Engineer: The target is small ribosomal subunit protein bS6: MRKYELMYIVNPSLDDATRGALIENLHGILTNNGATLVSVDEWGLRDLAYEIKDLTKGYYVVTTFTSAEEAALNEFDRLARINKDVVRHMIVRLDEQN

The starting binder is a nanobody: QVQLQESGGGLVQPGGSLRLSCAASGFTFSDYNMYWVRQAPGEGREWVSVILADSLLTYYADSVKGRFTIARDNVKNTLYLLMDSLKSDDTAVYYCAAVKADYTARIQQLHWGQGTQVTVSS

Folding the sequences together gives this model.
């Protein structure tokens, strides 16, 4: 099992219900592909230091998860890149290498 | 080659303060998200704080919020952790860690420092 941190930024213009559904769908990509969620920390709406895709704000979510394989990471990366409401994302491997 | 060197640890009494430093070299410091992570004896590593490269957002674990302050100096290539109101359960080895804020990469690996010991004891 490897431990990962996912940080992603969601379109700040989404209403609460739409944002909540998007977050659930995004985390579903991980869990449907063999990942187990460890924690979800919604940092919330934050000012950006510079414009990203014409936005000056973003909604930050940080999710920690474990996975034995890379399927969850690959599928999340693929779908997030084509989702217009996911502004940015980054997956970082946290666990110690052999 | 990313290099990170922590310093500033030591022995302090409960309620005391310390400032940790992490000297960074071998990379463009301002492009990296920087972390403080600690490991108490016999325990796993616990995330303490993060400061992002591109937004300068800071975030703290609940266990240290209001007592610790993360800061970075992109001119001196140095990361800091200002620790106030120290408690015995803050005793740990404190590590500096870095990852490039590169949102085009699929998966990234943290680069770790060697750690500095902080001991809070009466």

Where do they meet?

Analyst: All structures and binding outcomes here are computed predictions, not measurements. Numbering runs sequentially along each chain, without an antibody scheme. The site covers the target's sheet, including E5, M7, W43 and R88 to R93, plus nearby loops and a helical stretch from E70 to R81. The binder's CDR1 reaches target E5, CDR2 lies around target W43, and CDR3 touches the helix while pairing its backbone with target I91 and R93.

Engineer: I only have budget for variants that improve binding. Does Y to F at position 35 with D to F at position 54 qualify?

Analyst: It doesn't; predicted binding goes down. Binder Y35 hydrogen bonds to target E5, and binder D54 rests against target Y50. The variant has no reliable placement, so its contacts are unknown. Losing the tyrosine hydroxyl may matter, but either substitution could be responsible.

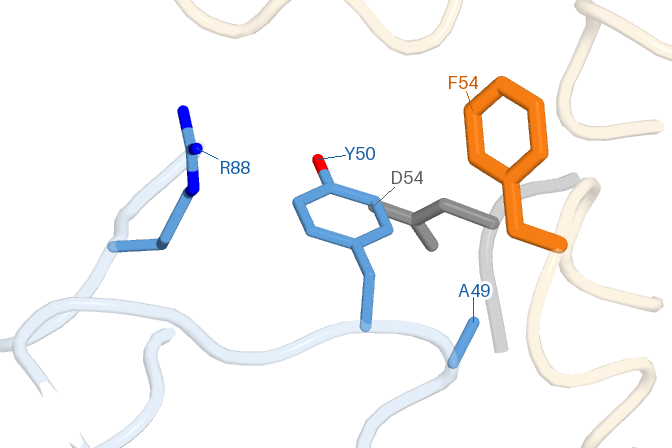
D to F at position 54, with the old side chain gray, the new one orange, and target A49, Y50 and R88 blue. Here and below, any dashes link polar atoms that lie close in one sampled model; some don't hold up in repeat predictions, and the text doesn't count them.

Engineer: With D to L at position 54 and L to W at position 110, does the binder hold on as well as before?

Analyst: No, it is predicted to hold on far less well, so the starting design remains the baseline. There, binder D54 meets target Y50 and binder L110 meets target V92. No dependable complex emerges for the variant. Tryptophan may be too bulky, though this trial cannot separate that from losing the aspartate.

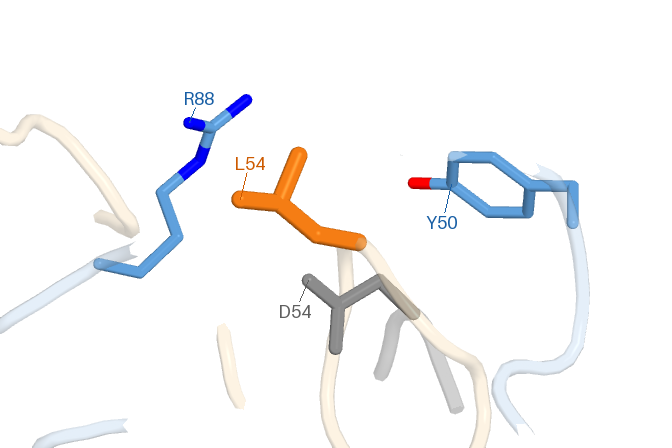
D to L at position 54, near target Y50 and R88.

Engineer: Is Q to R at position 109 expected to increase affinity?

Analyst: No; essentially no change is expected. This CDR3 glutamine only grazes the target. Arginine forms a salt bridge with target E96 but also approaches the positive target R93, and binder Y103 loses contact with target H89. The gains and costs may cancel.

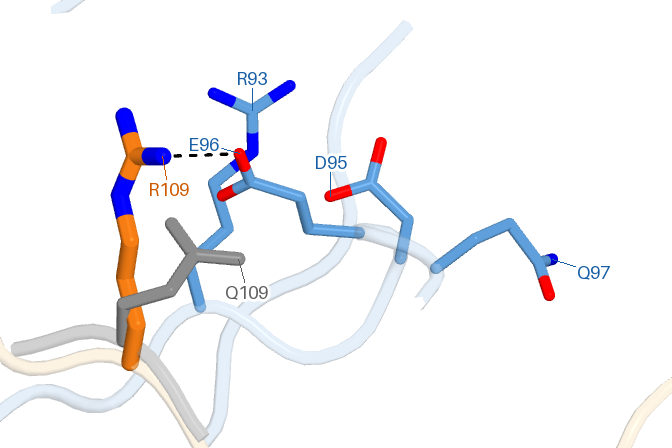
Q to R at position 109, with target R93, D95, E96 and Q97.

Engineer: Is R to I at position 106 an improvement or a regression?

Analyst: Neither; it is predicted to perform on par. Binder R106 hydrogen bonds to N74 and leans on D77 in the target's helix. Isoleucine keeps only the latter contact, suggesting that the hydrogen bond adds little.

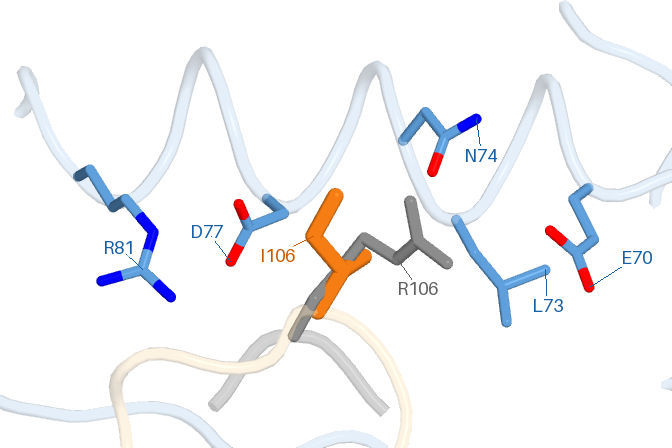
R to I at position 106, beside target L73, N74 and D77.

Engineer: Does Y to W at position 103 enhance binding?

Analyst: Yes, it enhances predicted binding and becomes the baseline. In CDR3, Y103 lies against target M7, R88, H89 and M90. Tryptophan keeps these contacts and reaches target I9, so its larger ring probably fills this partly hydrophobic patch better. Further along the loop, binder Q109 gains contact with target R93, and binder L110 forms a backbone hydrogen bond with that same residue.

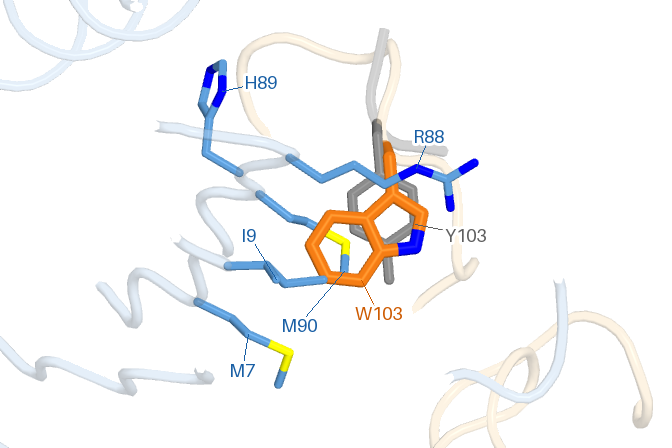
Y to W at position 103, among target M7, I9, R88, H89 and M90.

Engineer: Should L to E at position 52 with Y to V at position 59 be considered a downgrade?

Analyst: Yes, a predicted downgrade. In CDR2, L52 rests on target M7, whereas glutamate only skims target M7 and Y60. Binder Y59 spans target W43 and R46, while valine reaches only W43. Binder W112 picks up target L94, but thinner CDR2 packing plausibly outweighs that. Neither substitution can be blamed alone.

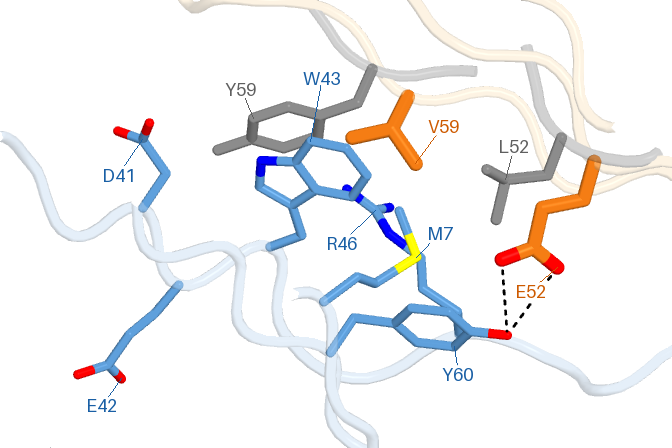
L to E at position 52 and Y to V at position 59, with target M7, W43, R46 and Y60.

Engineer: Does T to I at position 104 qualify for my budget?

Analyst: It doesn't; computed binding goes down. Both versions of this CDR3 residue make a backbone hydrogen bond to target R81, so the contacts leave the decline unexplained.

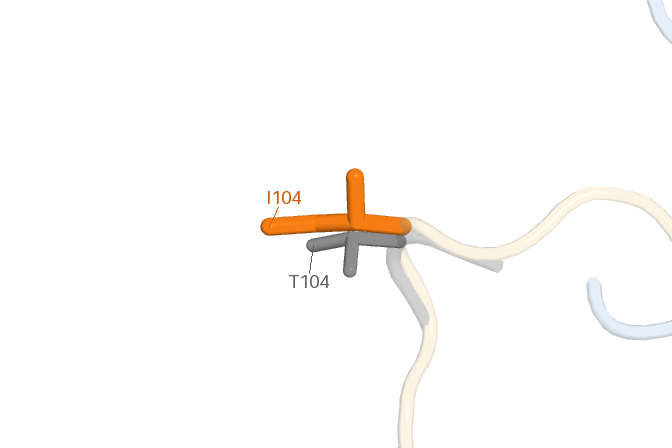
T to I at position 104, with no target residue close enough to be drawn.

Engineer: Does the binder hold on as well with Q to E at position 108 and Q to H at position 109?

Analyst: Yes, about as well in the prediction, and the baseline stays. Binder position 108 still pairs with the backbone of target I91 and R93, and histidine lies against R93 as glutamine does. Main-chain bonds need no particular side chain, which may explain the tolerance. Elsewhere, binder Y59 gains target D41, and binder I107 trades target L73 for Y4.

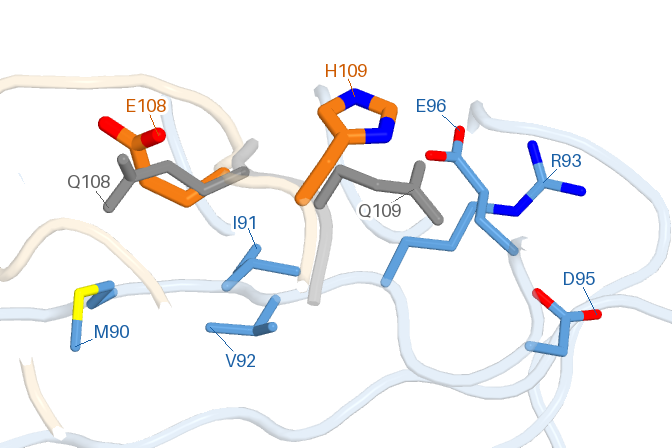
Q to E at position 108 and Q to H at position 109, along target I91, V92 and R93.

Engineer: Is L to M at position 110 expected to raise affinity?

Analyst: Yes, a large increase is expected, and this becomes the baseline. Like leucine, methionine touches target V92 and bonds to the backbone of target R93, but it also reaches target L94. Its flexible, unbranched chain may help CDR3 settle: binder I107 gains target Y4, binder Q108 gains target M90, and binder Q109 hydrogen bonds to the R93 backbone.

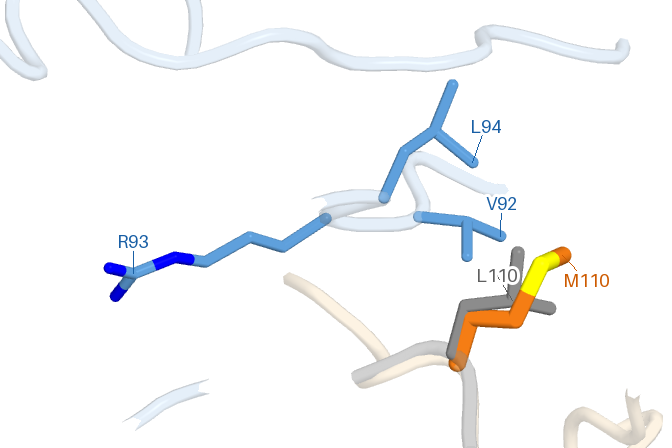
L to M at position 110, beside target V92, R93 and L94.

Engineer: Is Y to K at position 35 with S to I at position 55 an improvement or a regression?

Analyst: Neither; modelled binding is on par, so the pair is not kept. Lysine replaces the hydrogen bond to target E5 with a salt bridge. Isoleucine settles against target L48 and A49, where serine makes little contact. However, binder D54 loses a salt bridge to target R88 and binder I107 loses target Y4, possibly offsetting those gains.

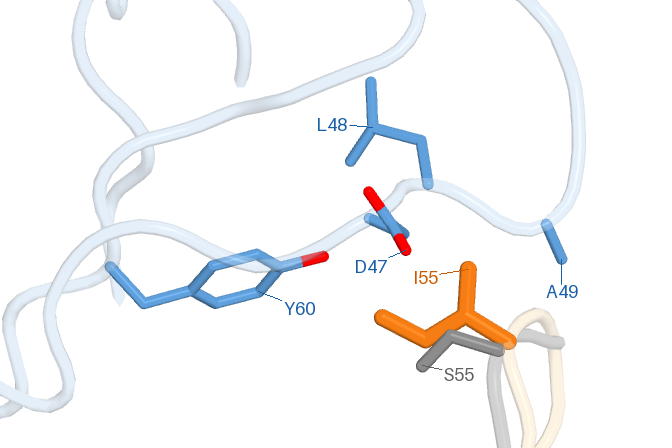
S to I at position 55, near target D47, L48, A49 and Y60.

Engineer: Does W to S at position 103 enhance binding?

Analyst: No, it sharply reduces predicted binding. Binder W103 covers target M7, I9, R88, H89 and M90, and with serine the binder cannot be placed with confidence. A small polar side chain presumably leaves that patch unfilled, which points to the ring as an anchor.

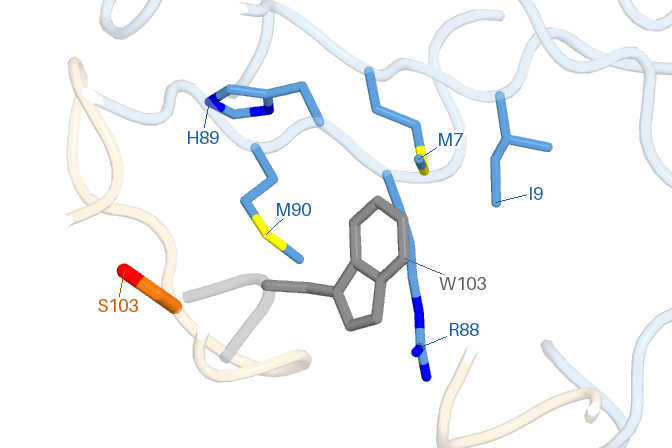
W to S at position 103, overlaid on the baseline's pose, with target M7, I9, R88, H89 and M90.

Engineer: Would L to E at position 57 count as a downgrade?

Analyst: Yes, a large predicted downgrade. Binder L57 nestles against target W43, R46 and Y60. Glutamate forms a salt bridge with R46 and a hydrogen bond to the backbone of target D47, but it loses both aromatic contacts and sits near D47's negative charge. Binder D54, I107 and W112 also lose contacts. The new polar bonds apparently cannot replace hydrophobic packing here.

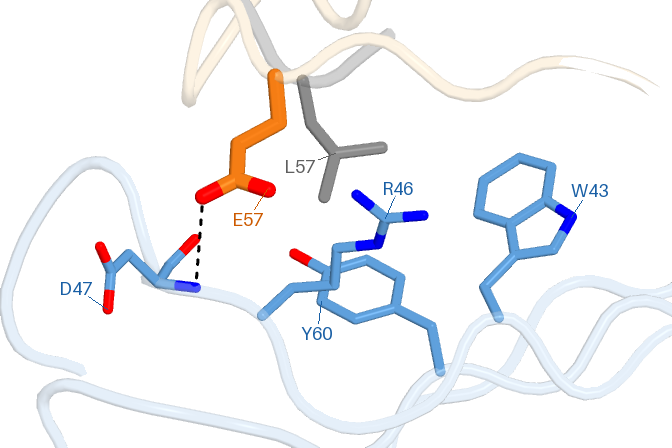
L to E at position 57, among target W43, R46, D47 and Y60.

Engineer: Does N to M at position 33 with Q to L at position 108 earn a place in the budget?

Analyst: It doesn't; predicted binding is flat. Binder N33 hardly reaches target M90, while methionine contacts both that residue and target M7. Leucine preserves the packing and backbone bonds of binder Q108. Losses may balance the gain, as binder L52, D54 and I107 part from target M7, R88 and Y4, respectively.

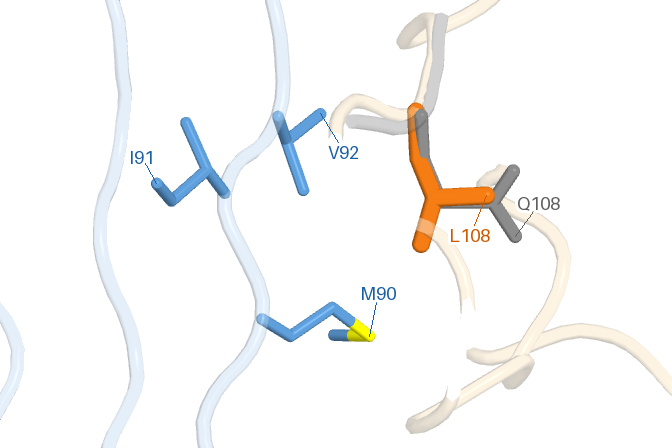
Q to L at position 108, alongside target M90, I91 and V92.

Engineer: With Y to P at position 35, does the binder still hold on as well?

Analyst: No, its modelled hold is far weaker, and no trustworthy arrangement emerges. Proline cannot reproduce the hydrogen bond and packing between binder Y35 and target E5. It also lacks a backbone NH and may distort the nanobody's own strand.

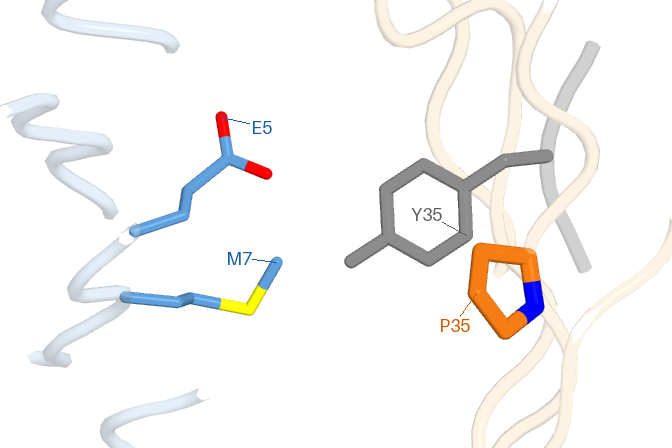
Y to P at position 35, near target E5 and M7.

Engineer: Is W to S at position 103 with Q to S at position 108 expected to increase affinity?

Analyst: No; a large decrease is expected. In the baseline, binder W103 covers the patch around target M7 and M90, and binder Q108 runs along target M90 to R93. The variant's position is too uncertain to assign contacts. Serine at 103 is very damaging alone, so this says little about position 108.

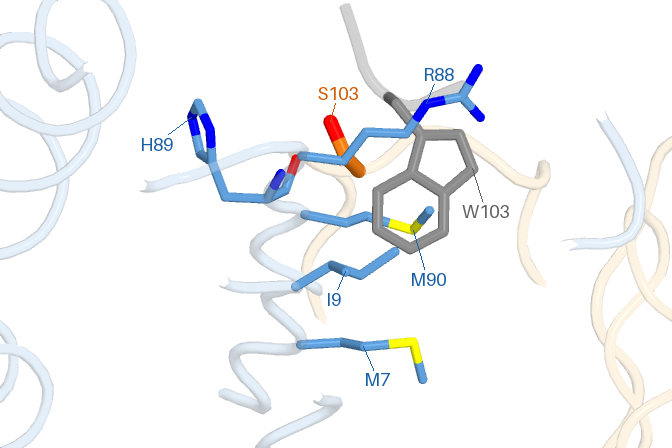
W to S at position 103, with the variant laid onto the baseline's pose beside target M7, I9 and M90.

Engineer: Is M to Y at position 110 an improvement or a regression?

Analyst: A predicted regression. Tyrosine still touches target V92 and L94 and adds a hydrogen bond to target E5, but binder Y35 loses its hold on E5. Binder positions 109 and 110 also lose their bonds to the backbone of target R93. The rigid ring seems to compete with Y35 and disturb the strand pairing.

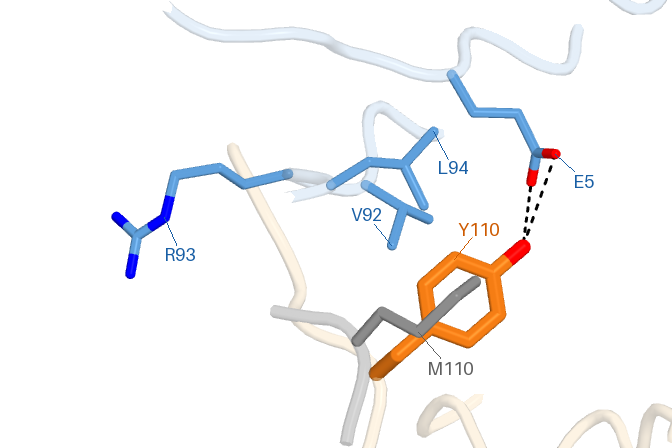
M to Y at position 110, with target E5, V92, R93 and L94.

Engineer: Does W to S at position 103 with Q to H at position 109 enhance binding?

Analyst: No, computed binding falls steeply. In the baseline, binder Q109 bonds to the backbone of target R93 and D95, while binder W103 sits on the target's sheet. The variant yields no credible complex to compare. Removing the tryptophan is probably enough to explain the fall.

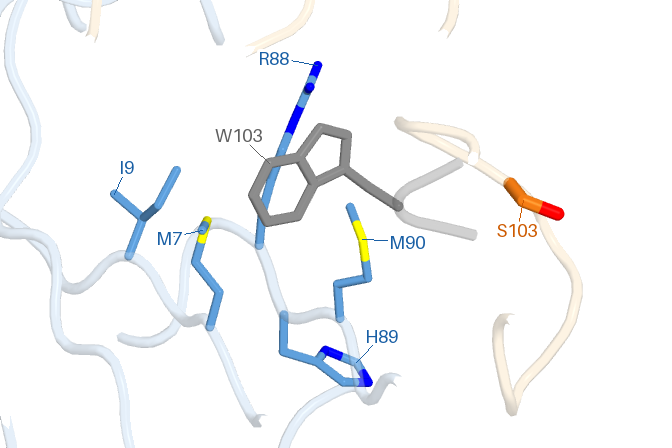
W to S at position 103, superimposed on the baseline's pose near target M7, R88, H89 and M90.

Engineer: Should I to L at position 107 with Q to Y at position 109 be considered a downgrade?

Analyst: No, a predicted upgrade, and both are carried forward. Leucine keeps isoleucine's contacts with target Y4, L73 and I91 and adds V92. Tyrosine gives up glutamine's hydrogen bonds but lies against target R93 and Q97. Binder R106 gains target L73, while binder D54 and Q108 lose target R88 and M90, respectively. Better packing may be the cause, though neither substitution is tested alone.

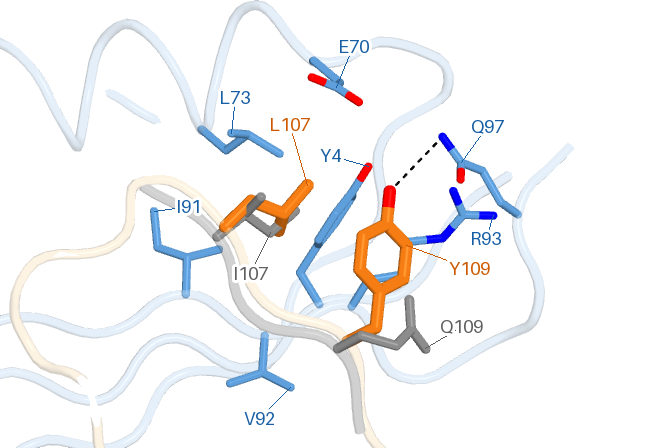
I to L at position 107 and Q to Y at position 109, with target Y4, L73, I91, V92, R93 and Q97.

Engineer: Which design is best overall?

Analyst: The one combining Y to W at position 103, I to L at position 107, Q to Y at position 109 and L to M at position 110. It is predicted to bind far better than the start, with a confidently modelled interface: QVQLQESGGGLVQPGGSLRLSCAASGFTFSDYNMYWVRQAPGEGREWVSVILADSLLTYYADSVKGRFTIARDNVKNTLYLLMDSLKSDDTAVYYCAAVKADWTARLQYMHWGQGTQVTVSS

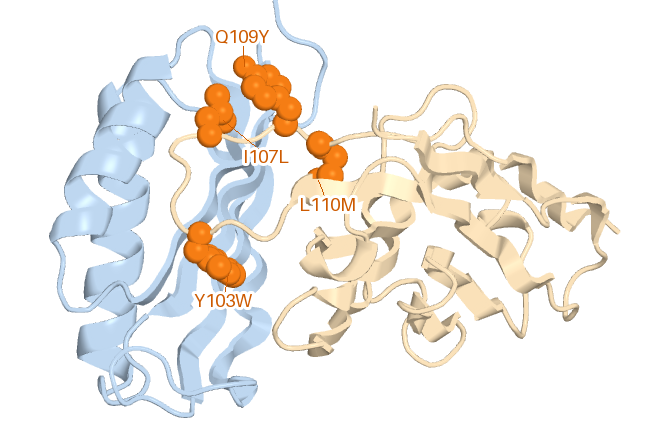
The final complex, with the target pale blue, the binder pale orange and side chains that differ from the start as orange spheres.

Engineer: What does this target want from a binder?

Analyst: The predictions favor a CDR3 that pairs its backbone with target I91 and R93 and packs closely around that strand. The clearest preferences are a large aromatic, tryptophan, at binder position 103 over target M7, I9 and M90, and a flexible methionine at 110 against target V92 and L94. Binder L107 and Y109 are favored as a pair, while positions 106 and 108 tolerate some change.

Outside CDR3, the predictions favor keeping binder L57, and probably L52 and Y59, on the surface formed by target M7, W43, R46 and Y60. Binder position 35 appears to suit a hydrogen bond donor for target E5. On the binder, they argue against serine at 103, isoleucine at 104, tyrosine at 110, proline at 35 and glutamate at 57, even where the substitution brings a new hydrogen bond or salt bridge.